Biochemist: What surface does the binder cover on our target, the ECF RNA polymerase sigma factor SigW from Corynebacterium choanae?

The target sequence: MVAITGGKEGSLAVEHMFQDCEPMTDKELIERAAAGDERAFTALIQAYRDIIWRICLAHIQDQHDAEDVFMAAITKVWANLHQFQGRSSFSTWVYRITSNCAIDHHRKFSKQREQSLDEAVFNDPLLQDRGSSTEARVEDLELANRALSLLSPASREAIILFEVAGLKVKEIAVHQGISVTACKQRLRRARLKMATVLDEIED

The starting minibinder: MPFSPEFRREIFGDDEGRRILLEELYIVLRVLKIYLNYLEANPDRDEEERQRKIEKTKRKIASIEEIIRALQ

A model of the two together, with the target as the first chain:
Amino acid sequence: MVAITGGKEGSLAVEHMFQDCEPMTDKELIERAAAGDERAFTALIQAYRDIIWRICLAHIQDQHDAEDVFMAAITKVWANLHQFQGRSSFSTWVYRITSNCAIDHHRKFSKQREQSLDEAVFNDPLLQDRGSSTEARVEDLELANRALSLLSPASREAIILFEVAGLKVKEIAVHQGISVTACKQRLRRARLKMATVLDEIED
Amino acid sequence: MPFSPEFRREIFGDDEGRRILLEELYIVLRVLKIYLNYLEANPDRDEEERQRKIEKTKRKIASIEEIIRALQ
């Protein structure tokens, strides 16, 4: 950020606005966006964009499908923003909406996959190489996705919200409707399952 | 809410590919750290193989952390 404190009256006002913008950015942006200000909403979403995308990518391996979930999550945030009551942090509220959208999409994709078991799309070598990175990066991402995909939906959500989105165990427990103790056990079993799968692959 | 091309450009930006790569690397990093913790906490009859897996996993983690730093 460029120092804007060089002038006399202007420098003080600008410095004050920067300080107020930083602490008030989310609060004022939320209020303006809830009132229908699309520019405020865009700025607000930009602040959470990376974590929302990370949640989507952790749930949804296909980048195009992950983008659809991202946009669906943003749409729901926009539609429900006037209902945000501040009982949780805004970030936690957004990440829970994103997780729900991703789970709903994943459930639909899994169901369509079962109904179309004879489809050969997943056996297409070109689809395995699309959007490719270095061979080592692709292999590591495929291993990570495999480990995540073998978890139950509830365990996968818990791991993603904890490890990827940074929610506290208490927040995940509330979201999943279970006790803190049960959530800790879910996370422990999920980590063990993932590690065991990875260990078997390394053998 | 409109999903105009302008909105998409503002939300995803010009370096979307770099940001997507960073998020993918972060996911891999977290999964590898889970595996490393498991290996370190669970002695095995074949300690030589366990140590090889630990060293390999640590090298992957270090490599990914270096790439993340370079891309940020």

Structural biologist: A broad, mostly helical one. The binder's first helix lies against target F41, F70 and I74, its second runs from target W53 to L198, and its third faces the acidic D140, D199 and E202. All structures and binding effects here are computed, not measured.

Biochemist: Call the best design so far the template. What happens with M1W, V31L, K53N and I64R?

Structural biologist: Binder M1 touches target F41 and W78, V31 meets A144 and M194, K53 pairs with D199 and D203, and I64 grazes D140. The mutant is predicted to diminish binding sharply. No reliable complex emerges, so the cause cannot be traced.

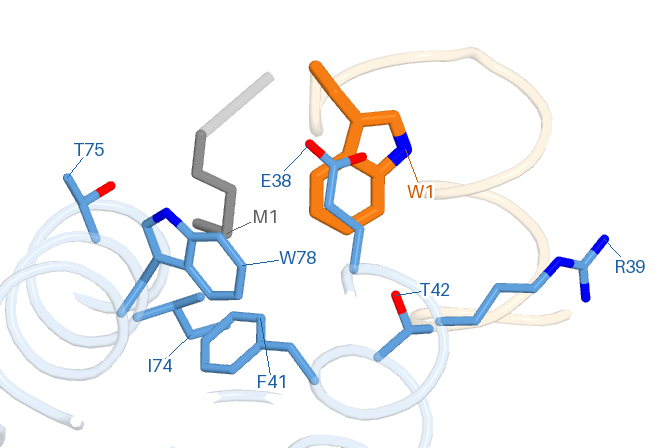
M1W laid onto the earlier pose near target F41 and W78, with the old side chain gray, the new one orange and target residues blue. Only one of the repeated predictions is pictured each time, with dashes for its possible hydrogen bonds; the text goes by what most predictions agree on, which may be fewer bonds.

Biochemist: What about F7V, R8F, E10L and V31Y?

Structural biologist: Besides V31's contacts, binder F7 nestles among target F41, T42, M71 and I74, R8 pairs with E67, and E10 meets T42 and Q46. These mutations are predicted to diminish binding greatly, leaving the placement uncertain. Lost aromatic packing or crowding at position 31 could contribute.

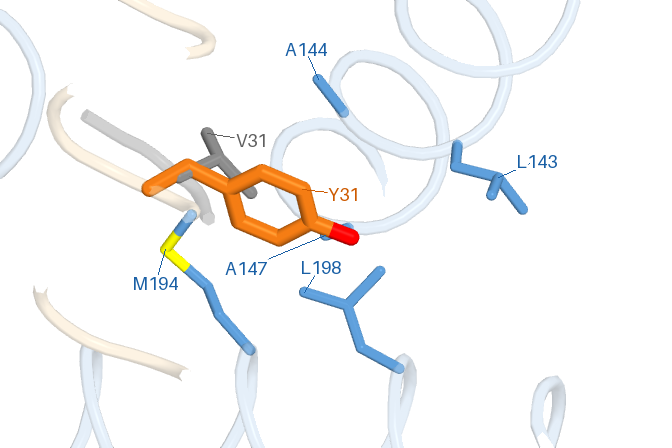
V31Y laid onto the earlier pose, near target A144 and M194.

Biochemist: And F7L, I11V, I34S and Y38S?

Structural biologist: F7 and I11 share a target patch, I11 touching I45 and F70. Binder I34 meets target E163, R191 and M194, and Y38 covers L192 and A195. Binding is predicted to diminish steeply, with no dependable pose. Every replacement is smaller, probably sacrificing nonpolar packing.

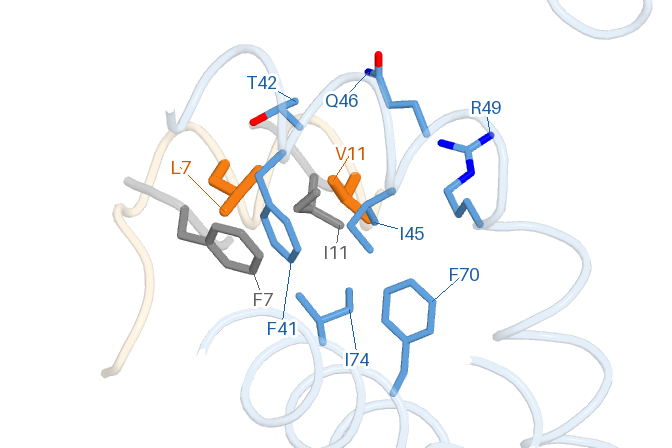
I11V and F7L, with target F41, I45, F70 and I74.

Biochemist: How do R19A and R30K fare?

Structural biologist: Binder R19 forms a salt bridge with target D50 but sits near the positive R49; R30 pairs with target E163. Predicted binding is essentially unchanged, and the template stays. A19 loses steady contact, while K30 touches E163 without the bridge. Neither salt bridge seems essential.

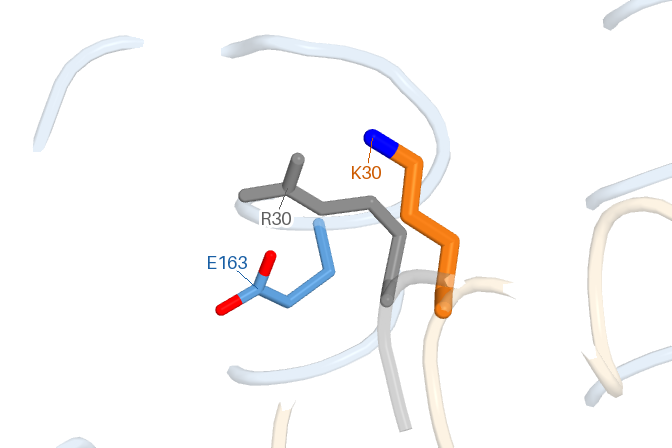
R30K beside target E163.

Biochemist: What of R19Y with E23Q?

Structural biologist: Like R19, binder E23 has mixed neighbours, attracting target R54 but repelling D50. The pair is predicted to boost binding and becomes the template. Y19 hydrogen-bonds to target R49 and D50 and leans on W53, while Q23 hydrogen-bonds to R54. Neutral polar groups plausibly suit this patch by bonding without repulsion.

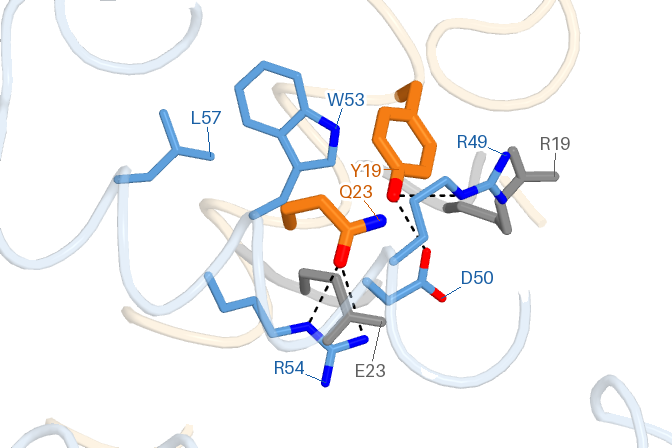
E23Q and R19Y, with target R49, D50, W53 and R54.

Biochemist: Then M1S, P2L, E10A and E24R?

Structural biologist: In this template, binder M1 has no steady partner, P2 brushes target W78, E10 touches T42 and hydrogen-bonds to Q46, and E24 rests on L141. The mutant is predicted to boost binding, so all four carry forward. S1 grazes target E38, L2 covers F41 and W78, and A10 gains a backbone hydrogen bond to R49. R24 lies along target L57 and L141, hydrogen-bonding to Q61's backbone. Better packing may explain the gain, though no mutation is isolated.

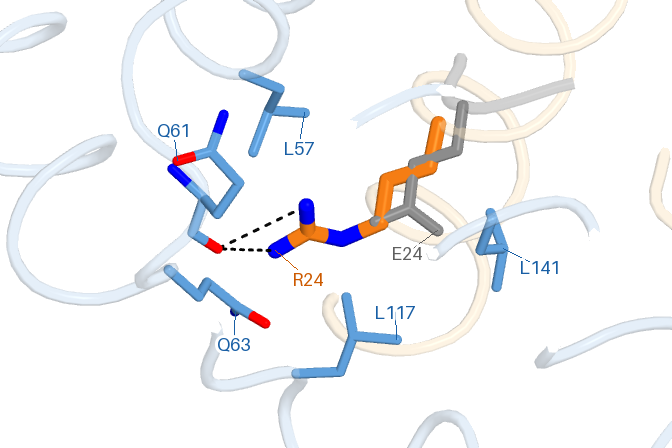
E24R, with target L57, Q61 and L141.

Biochemist: What do R24W and V31D do?

Structural biologist: Binder R24 holds those contacts, and V31 sits among target A144, L148 and M194. They are predicted to diminish binding severely, and no credible pose results. Burying aspartate among nonpolar groups is probably costly, and tryptophan may not reproduce arginine's hydrogen bond.

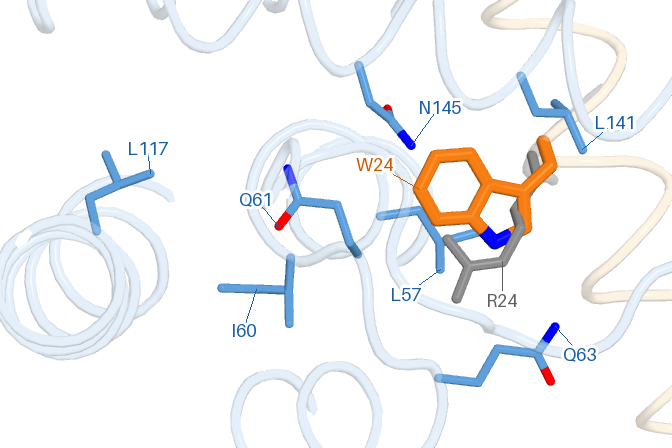
R24W near target L57, Q61 and L141.

Biochemist: And A10Q with Y38K?

Structural biologist: Binder A10 contacts target Q46 and R49, and Y38 covers L192 and A195. This pair is predicted to diminish binding greatly. Q10 makes only a backbone hydrogen bond to target Q46, K38 pairs with D199, and binder K53 loses its bridge to D203. The new salt bridge may be poor compensation for tyrosine's packing.

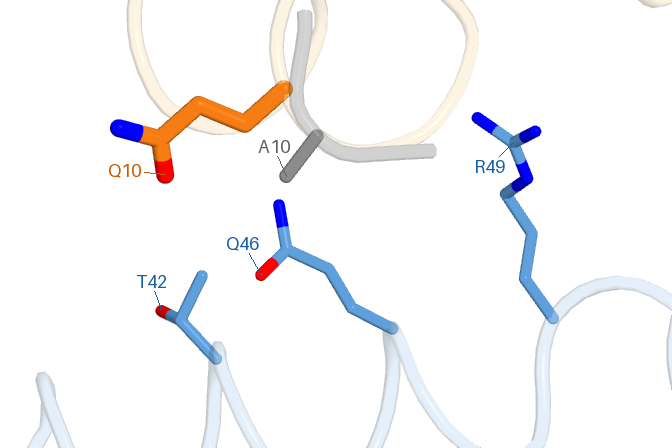
A10Q, with target T42, Q46 and R49.

Biochemist: How about F12Y and V28A?

Structural biologist: Binder F12 lies against target W53 and E67, and V28 against D140, L141 and A144. Predicted binding holds level, so neither is kept. Y12 adds a hydrogen bond to E67, while A28 only skims its neighbours. The effects may cancel or both be small.

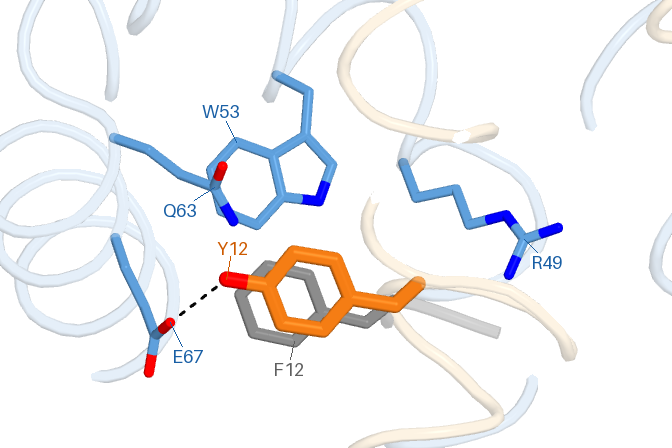
F12Y near target W53 and E67.

Biochemist: Suppose F12Y comes with E16K instead?

Structural biologist: F12 has those same partners, and binder E16 has no steady one. Binding is predicted to stay much the same. Y12 touches only target W53, and K16 pairs with target E67 as binder R8 lets go, apparently trading one salt bridge for another.

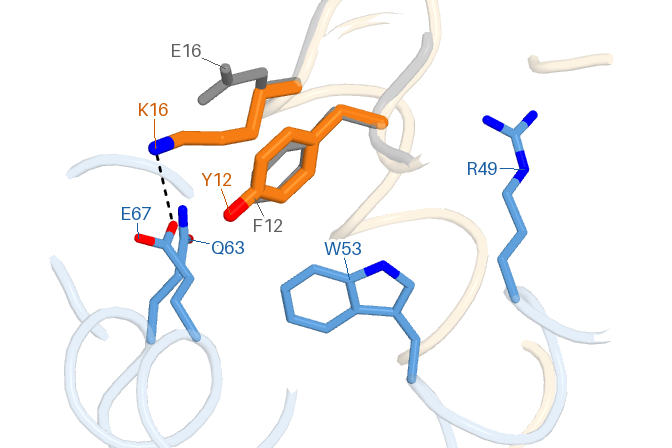
F12Y and E16K, with target W53 and E67.

Biochemist: And F12Y with Y26R, I27V and E49K?

Structural biologist: Beyond F12's contacts, binder Y26 rests on target R54, I27 on R54, L57 and A58, and E49 sits near the like-charged D203. No appreciable change in binding is predicted. Y12 hydrogen-bonds to target E67 and K49 pairs with D203, but R26 brings positive charge beside R54 and V27 loses L57. Gains and losses perhaps balance.

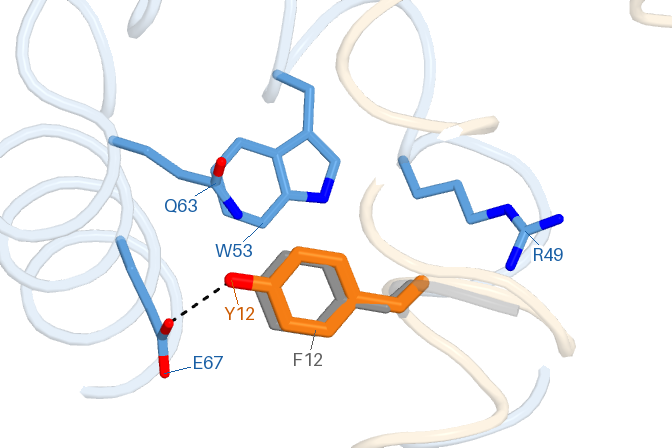
F12Y, with target R49, W53 and E67.

Biochemist: What about R45M and S63A?

Structural biologist: Binder R45, in a loop, lacks a steady partner, and S63 grazes target S132. They leave predicted binding about where it is. M45 just reaches target D199 and A63 has no lasting contact, suggesting both positions are peripheral.

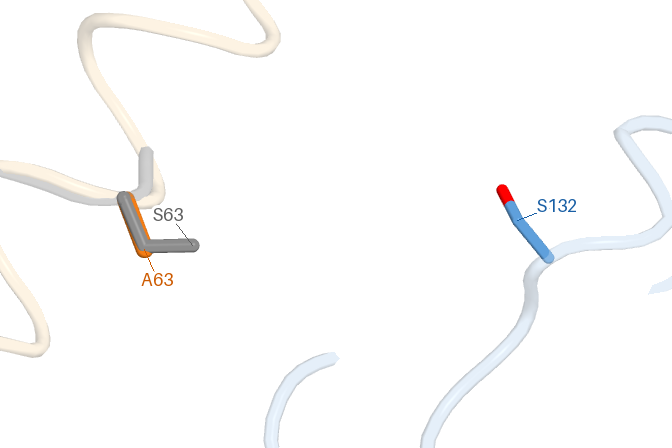
S63A near target S132.

Biochemist: And F12Y with L25A?

Structural biologist: F12 lies on target W53 and E67, while binder L25 only brushes L141. The binding prediction hardly moves. A25 loses that touch and Y12 hydrogen-bonds to E67, a bond that seems to add little, perhaps because water serves as well.

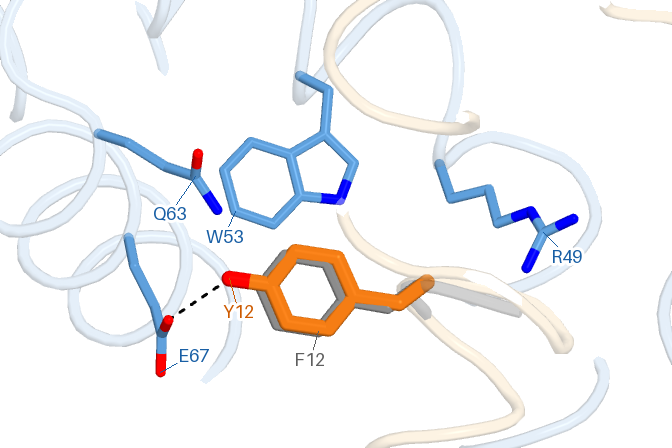
F12Y beside target W53, Q63 and E67.

Biochemist: How do Y19I and I27Q fare?

Structural biologist: Binder Y19 lies on target R49 and W53 and hydrogen-bonds to D50; I27 meets R54, L57 and A58. A large drop is expected: the pair is predicted to diminish binding. I19 retains only target R49, while Q27 touches A58 and L148. Losing tyrosine's contacts and placing an amide among nonpolar groups could both hurt.

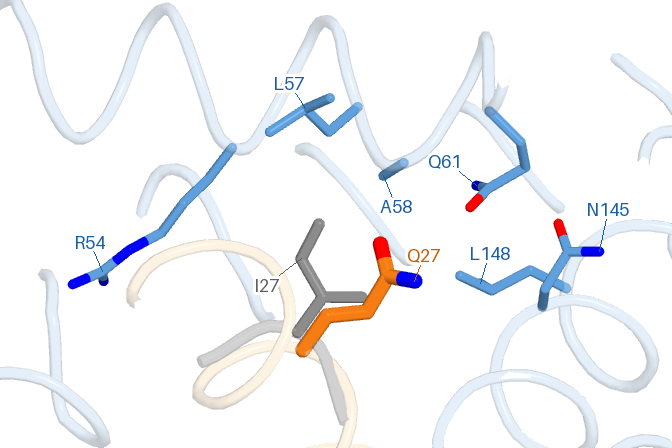
I27Q, with target R54, L57, A58 and L148.

Biochemist: What of L2I, V28A, Y38W and I67A?

Structural biologist: Binder L2 covers target F41 and W78, V28 meets D140, L141 and A144, Y38 covers L192 and A195, and I67 touches L127 and R137. Predicted binding is comparable, and the template stands. I2, A28 and A67 each shed contacts, while W38 keeps tyrosine's partners and adds target D199. Position 38 seems to accept another aromatic ring.

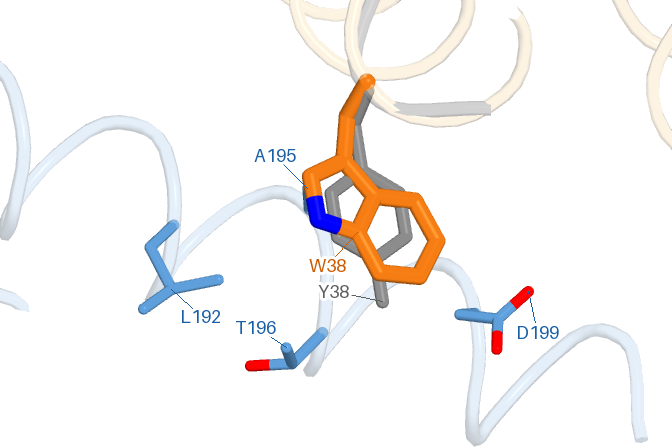
Y38W, with target L192, A195 and D199.

Biochemist: And A10M, F12Y, Q23Y and V28N?

Structural biologist: Binder A10 meets target Q46 and R49, F12 meets W53 and E67, Q23 touches D50 and hydrogen-bonds to R54, and V28 rests on D140, L141 and A144. The combination is predicted to diminish binding. M10 loses the bond to target R49, Y12 swaps E67 for M71, Y23 reaches F18 and V164, and N28 hydrogen-bonds to D140's backbone. These contacts don't clearly explain the decline, though F12Y appears tolerated in other mutants.

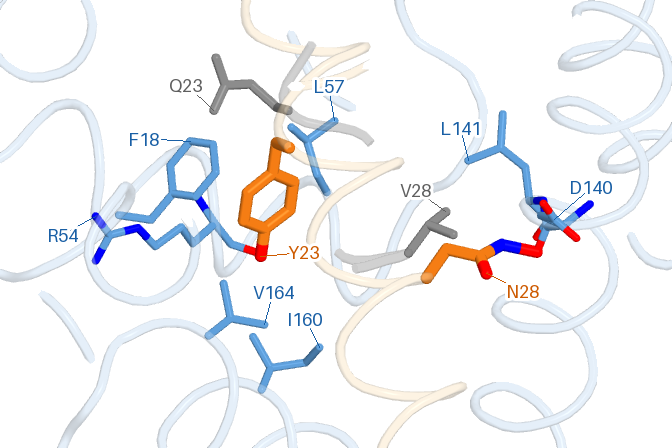
Q23Y and V28N, with target F18, R54, D140 and L141.

Biochemist: Which design comes out best overall?

Structural biologist: The template carrying M1S, P2L, E10A, R19Y, E23Q and E24R, which has a confidently modelled interface and is predicted to bind better than the start.

Its sequence: SLFSPEFRRAIFGDDEGRYILLQRLYIVLRVLKIYLNYLEANPDRDEEERQRKIEKTKRKIASIEEIIRALQ

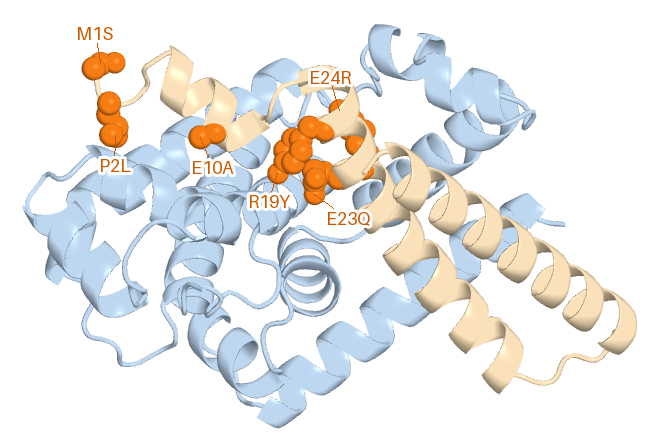
The whole final complex, with the target pale blue, the binder pale orange and side chains that differ from the start as orange spheres.

Biochemist: So what does this target want from a binder?

Structural biologist: The predictions favor nonpolar packing from binder L2, F7, I11, I27, V31 and I34, with aromatic rings at 12, 35 and 38. Facing target R49, D50 and R54, they favor neutral hydrogen-bonding side chains, Y19 and Q23. Binder R24 reaches target Q61's backbone, alanine suits position 10, and K53, K56 and K60 complement the acidic patch around target E202.

They argue against replacing binder V31 with something larger or charged, making 27 polar, or removing the ring at 7 or 38, although these mutations always come with others. Extra salt bridges from binder 16 or 49 bring no evident gain in predicted binding.